# Substitutions in a minibinder against an isochorismatase-like protein

Target, an isochorismatase-like domain-containing protein from Nocardioidaceae: MTYAVQALLIVDMQVDYFNDSELERCRDDLVAACNTLAARASAAGALVIEVRTEHTRDRSTWALNMRDDDSGMVIEGTTGAEPVAGLHTDEAITVIKTRDSAFFRTELEDLLAAHGIETIALTGVSTESCIATTAADPYARDLRVVLVDEAVASVDPGLNRRTQEQLEKQYRQPTVRLDDVTFTAPGEQLTA

Starting binder, 86 residues: MRRRRRRRRIKRLRKNIRKTLRNLAAGARAGKLVYPDDEVKRKAKKVLKKMSDEEVDEAAEEFVRELVKRGEVKLSIRALFKFIAR

The site centred on a target strand carrying Ile93, Thr94 and Ile96, and a target helix running from Glu107 to His115. The binder's first helix lay against the strand, with arginines near its beginning reaching the target's acidic Glu54 and Glu76. The binder's fourth helix and loop residues met the target helix and nearby loops.

Every structure and binding outcome described here was computed rather than measured. Each mutant was made from the incumbent, meaning the best design up to that point, and compared with it.

## 1. Threonine 20 to serine

Changing binder threonine 20 to serine left the modelled interaction about the same, and the starting design remained the incumbent. Thr20, in the first helix, had only grazed the target's Ile93 and Leu111. Serine, a methyl group smaller, still brushed Ile93, while binder Asn23 lost its contact with target His115. The methyl group apparently contributed little.

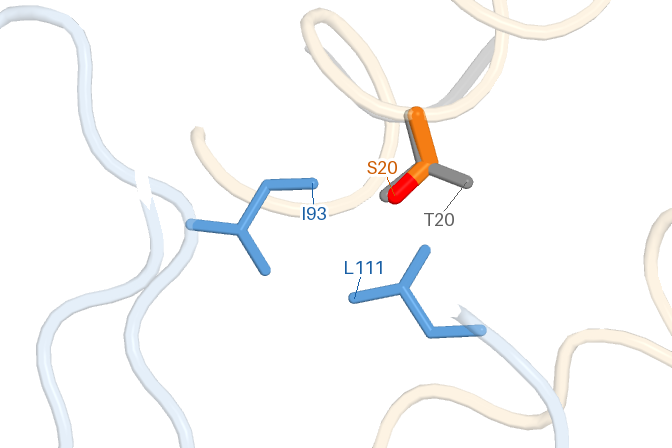
Threonine 20 to serine near target Ile93 and Leu111, with the old side chain gray, the new one orange and target residues blue. The close-ups each come from a single predicted structure, whose polar contacts are dashed; some don't hold up in repeat predictions, and the text doesn't count them.

## 2. Lysine 74 to glutamate

Lysine 74 to glutamate, in a binder loop, made no appreciable difference to the modelled interaction and was not kept. Lys74 had hydrogen-bonded to the backbone of target Arg105 and rested against Thr106. Glu74 gave up these contacts and sat near the like charge of target Glu107. A new contact between binder Leu24 and target His115 may have offset the cost.

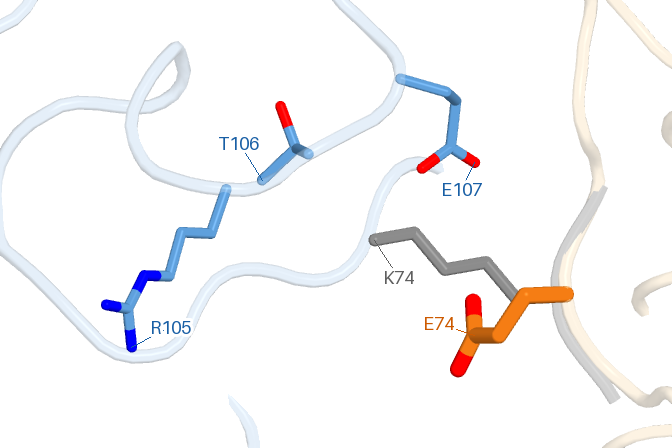
Lysine 74 to glutamate, with target Arg105, Thr106 and Glu107.

## 3. Leucine 75 to tyrosine

With binder leucine 75 changed to tyrosine, the modelled interaction got weaker, so leucine stayed. This loop residue had been in marginal contact with target Glu107. Tyr75 instead lay against target Ile93 and formed a backbone-to-backbone hydrogen bond with Thr94. The binder had adopted a different pose, so these contacts probably came at the expense of a better overall fit.

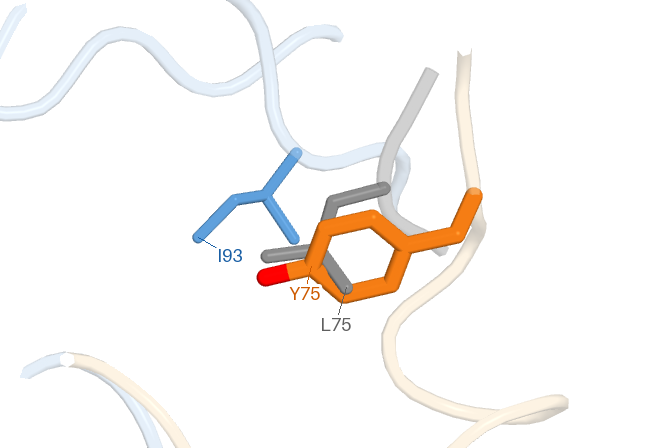
Leucine 75 to tyrosine near target Ile93, with the old binder laid onto the new pose.

## 4. Asparagine 23 to histidine

Asparagine 23 to histidine, in the binder's first helix, strengthened the modelled interaction, and this mutant became the incumbent. Asn23 had leaned on target His115; histidine kept that contact and also reached target Leu47. Its flat ring plausibly covered this partly hydrophobic patch better than a small polar amide could.

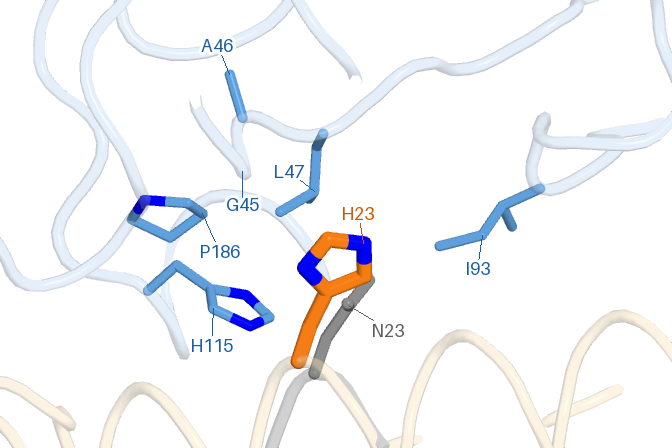
Asparagine 23 to histidine, with target residues including Leu47, Ile93 and His115.

## 5. Asparagine 16 to serine and threonine 20 to arginine

Asparagine 16 to serine and threonine 20 to arginine, both in the binder's first helix, together made the modelled interaction far weaker and were discarded. Asn16 had sat against target Ile93 and Thr94 and hydrogen-bonded to the Thr94 backbone. The mutant could not be placed reliably on the target, so its contacts were unknown. Serine may have been too short for that bond, or arginine too bulky beside target Ile93 and Leu111.

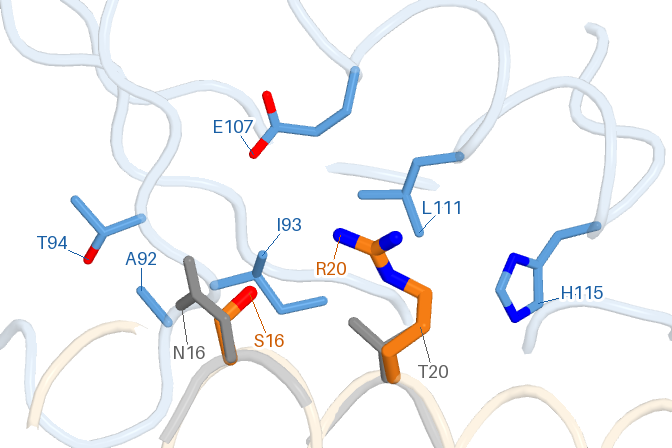
Asparagine 16 to serine and threonine 20 to arginine, laid onto the earlier pose near target Ile93, Thr94 and Leu111.

## 6. Arginine 8 to lysine and lysine 15 to arginine

This mutant combined arginine 8 to lysine with lysine 15 to arginine in the binder's first helix. The modelled interaction got weaker, and the incumbent stood. Lys15 had hydrogen-bonded to the target backbone at Thr89 and Ala92, whereas Arg15 bonded at Thr89 and Asp90. Position 8 traded faint contacts with target Glu76 and Gly77 for one with Glu82, and binder Arg5 came near the like-charged target Arg57. Both substitutions preserved charge, which suggested that side-chain geometry mattered, though neither was tested alone.

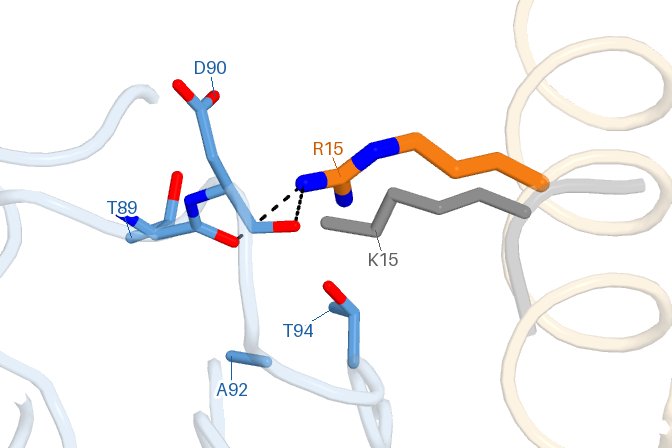
Lysine 15 to arginine, with target Thr89, Asp90, Ala92 and Thr94.

## 7. Histidine 23 to tyrosine

When binder histidine 23 was changed to tyrosine, the modelled interaction held level, and histidine was retained. Tyrosine kept the contacts with target Leu47 and His115, added Ala46 and Ile93, and hydrogen-bonded to the Ala46 backbone. Binder Val34 also gained contact with target Ala113. Either ring seemed to suit the patch, and the extra contacts brought no clear benefit.

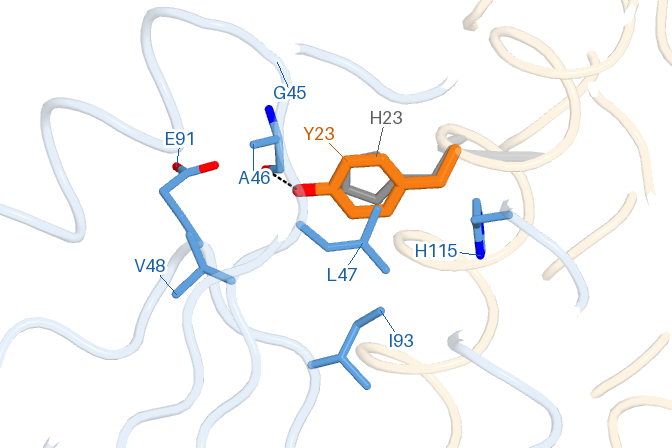
Histidine 23 to tyrosine, with target residues including Ala46, Leu47, Ile93 and His115.

## 8. Arginine 8 to glutamine and histidine 23 to leucine

Pairing arginine 8 to glutamine with histidine 23 to leucine in the binder weakened the modelled interaction greatly, and neither was kept. Gln8 had no stable partner where arginine had skimmed target Glu76 and Gly77. Leu23 retained target Leu47 but lost His115. Binder Lys15 also lost its bond to the target's Ala92 backbone, and binder Arg5 approached target Arg57. The missing charge, the missing ring or both could have been responsible.

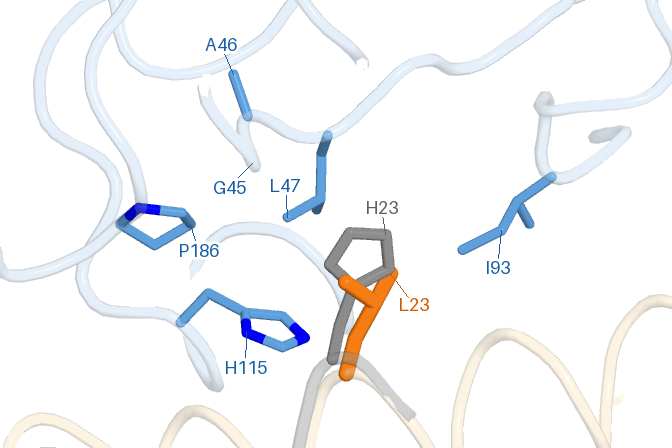
Histidine 23 to leucine, with target residues including Leu47 and His115.

## 9. Methionine 1 to histidine

Methionine 1 to histidine had essentially no effect on the modelled interaction and was not adopted. At the binder's very tip, both side chains made only glancing contact with target Arg57, probably too little for their chemistry to matter.

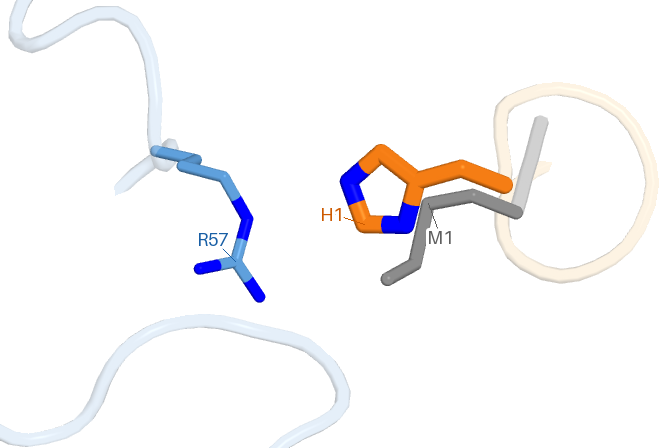
Methionine 1 to histidine beside target Arg57.

## 10. Isoleucine 77 to methionine

Isoleucine 77 to methionine, in the binder's fourth helix, gave a stronger modelled interaction and a new incumbent. Both residues lay against target Asp110 and Leu111, so the contacts alone did not explain the gain. Unbranched, flexible methionine may have settled more closely against the target helix.

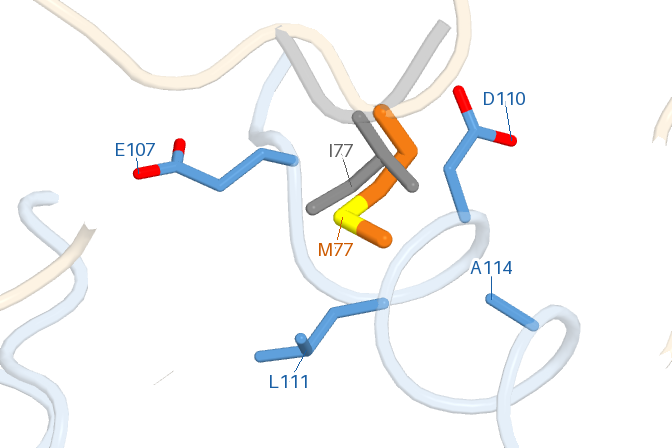
Isoleucine 77 to methionine, with target Glu107, Asp110, Leu111 and Ala114.

## 11. Lysine 19 to leucine and leucine 24 to methionine

Lysine 19 to leucine and leucine 24 to methionine came together in the binder's first helix. The modelled interaction got stronger, and both passed into the incumbent. Lys19 had formed a salt bridge with target Glu91; leucine gave this up but spread across Glu91, Ala92 and Ile93. Met24 touched target His115 more lightly than Leu24 had. Binder Lys15 gained a hydrogen bond to target Thr94 and lost contact with Asp90. Covering nonpolar surface may have outweighed the salt bridge, but neither substitution could be credited separately.

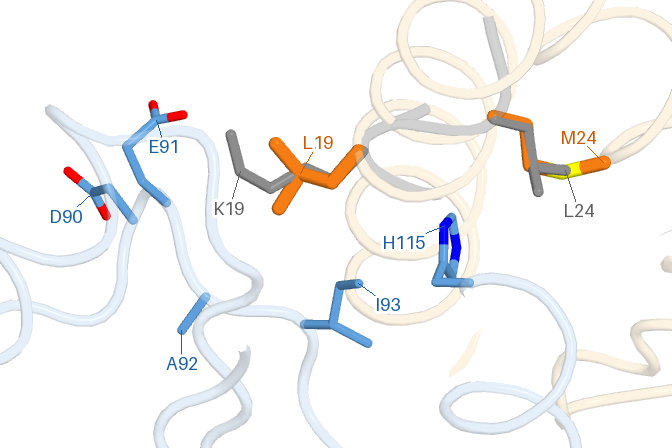
Lysine 19 to leucine and leucine 24 to methionine, with target Asp90 through Ile93 and His115.

## 12. Threonine 20 to tryptophan

After binder threonine 20 was changed to tryptophan, the modelled interaction was far weaker, and the mutant was dropped. Threonine had just reached target Ile93, Leu111 and His115. Tryptophan pressed against Ile93, Glu107 and Leu111, while binder Lys74 lost its bond to the target's Arg105 backbone. The large ring may have wedged the surfaces apart, a reading consistent with the earlier serine and arginine mutants.

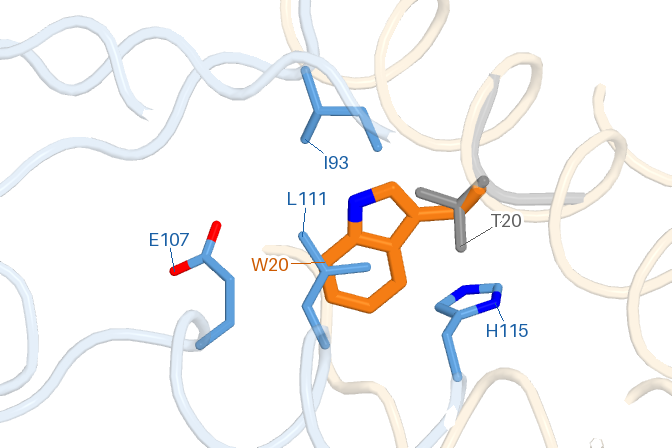
Threonine 20 to tryptophan, with target Ile93, Glu107, Leu111 and His115.

## 13. Aspartate 37 to asparagine

Aspartate 37 to asparagine left the modelled interaction much as it was, and the incumbent stayed. This binder loop position made no lasting contact with the target in either form, which probably explained why removing its charge mattered so little.

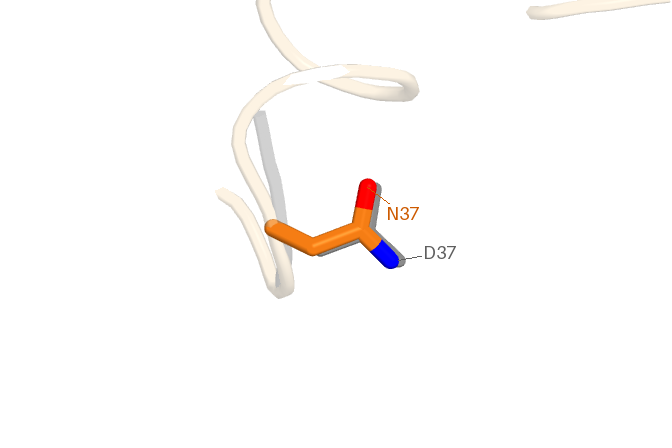
Aspartate 37 to asparagine, with no target residue close enough to draw.

## 14. Glycine 27 to arginine and leucine 33 to proline

Glycine 27 to arginine in the binder's first helix, with leucine 33 to proline in the following loop, made the modelled interaction much weaker. Neither was carried forward. Unlike glycine, Arg27 contacted target His115 and bonded to its backbone, but Pro33 lost leucine's light touch on target Ala114 and His115. Binder Val34 lost both its packing and its backbone hydrogen bond with target Ala114. Proline restricts backbone shape and may have distorted the loop, although arginine could also have displaced it.

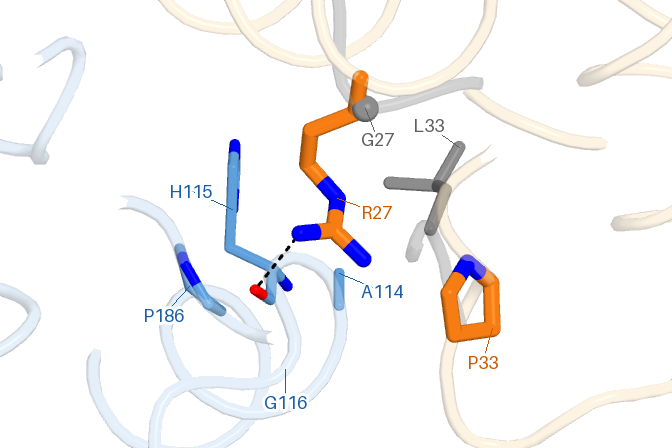
Glycine 27 to arginine and leucine 33 to proline, with target Ala114, His115, Gly116 and Pro186.

## 15. Lysine 69 to alanine

With lysine 69 changed to alanine in the binder's third helix, the modelled interaction was effectively unchanged, so lysine remained. Neither residue consistently reached the target, suggesting that this side chain had little role at the interface.

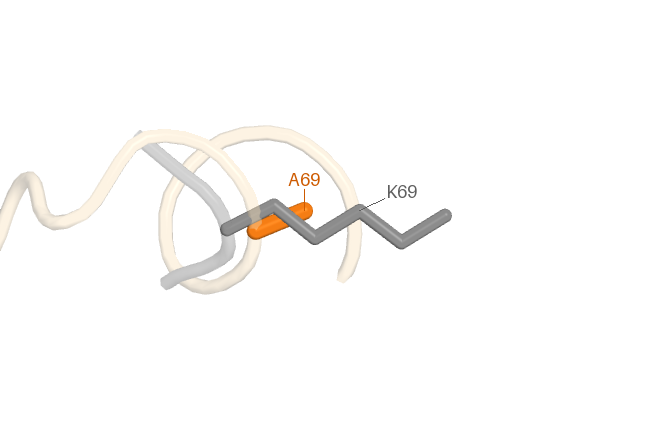
Lysine 69 to alanine, with no target residue near enough to show.

## 16. Arginine 12 to isoleucine

Arginine 12 to isoleucine, in the binder's first helix, produced a comparable modelled interaction and was not kept. Arg12 had formed a salt bridge with target Glu54 and lain across Thr94 and Ile96, but it was also near the positive Arg52. Isoleucine kept only the Thr94 contact, while binder Arg8 took up a salt bridge with target Glu54. That replacement, along with reduced repulsion, may have balanced the losses.

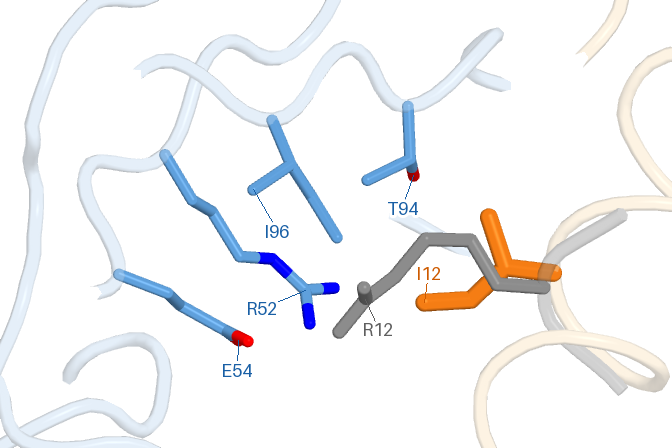
Arginine 12 to isoleucine, with target Arg52, Glu54, Thr94 and Ile96.

## The final design

The best design overall was mutant 11: MRRRRRRRRIKRLRKNIRLTLRHMAAGARAGKLVYPDDEVKRKAKKVLKKMSDEEVDEAAEEFVRELVKRGEVKLSMRALFKFIAR

It carried asparagine 23 to histidine, isoleucine 77 to methionine, lysine 19 to leucine and leucine 24 to methionine. Its modelled interaction was far stronger than that of the starting design, and its interface was predicted with confidence.

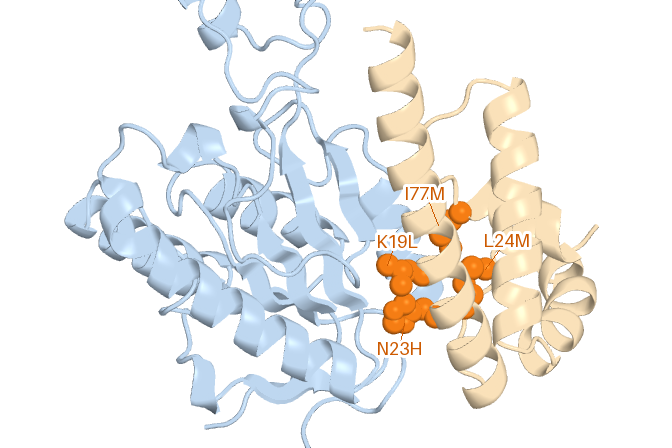
The final complex, with the target pale blue, the binder pale orange and side chains that differ from the start as orange spheres.

## What this target wanted from a binder

The predictions favored a ring at binder position 23 beside target Leu47, with histidine and tyrosine serving about equally, and methionine at 77 against target Asp110 and Leu111. They also favored leucine at 19, over target Glu91 to Ile93, in combination with methionine at 24.

Polar contacts ran along the first helix. Binder Arg8 and Arg9 paired with target Glu76, and the replaceable Arg12 with target Glu54. Binder Lys15 bonded to target Thr89, Ala92 and Thr94, and binder Asn16 to the Thr94 backbone. Elsewhere, binder Val34 and Phe81 supplied nonpolar side chains against target Ala114, with Val34 adding a backbone hydrogen bond.

The predictions favored keeping binder position 20 small, as threonine or serine, and avoiding tyrosine at 75. Less certainly, because these substitutions came in pairs, they argued against replacing binder Arg8, Lys15 or Asn16, and against leucine at 23, arginine at 27 or proline at 33.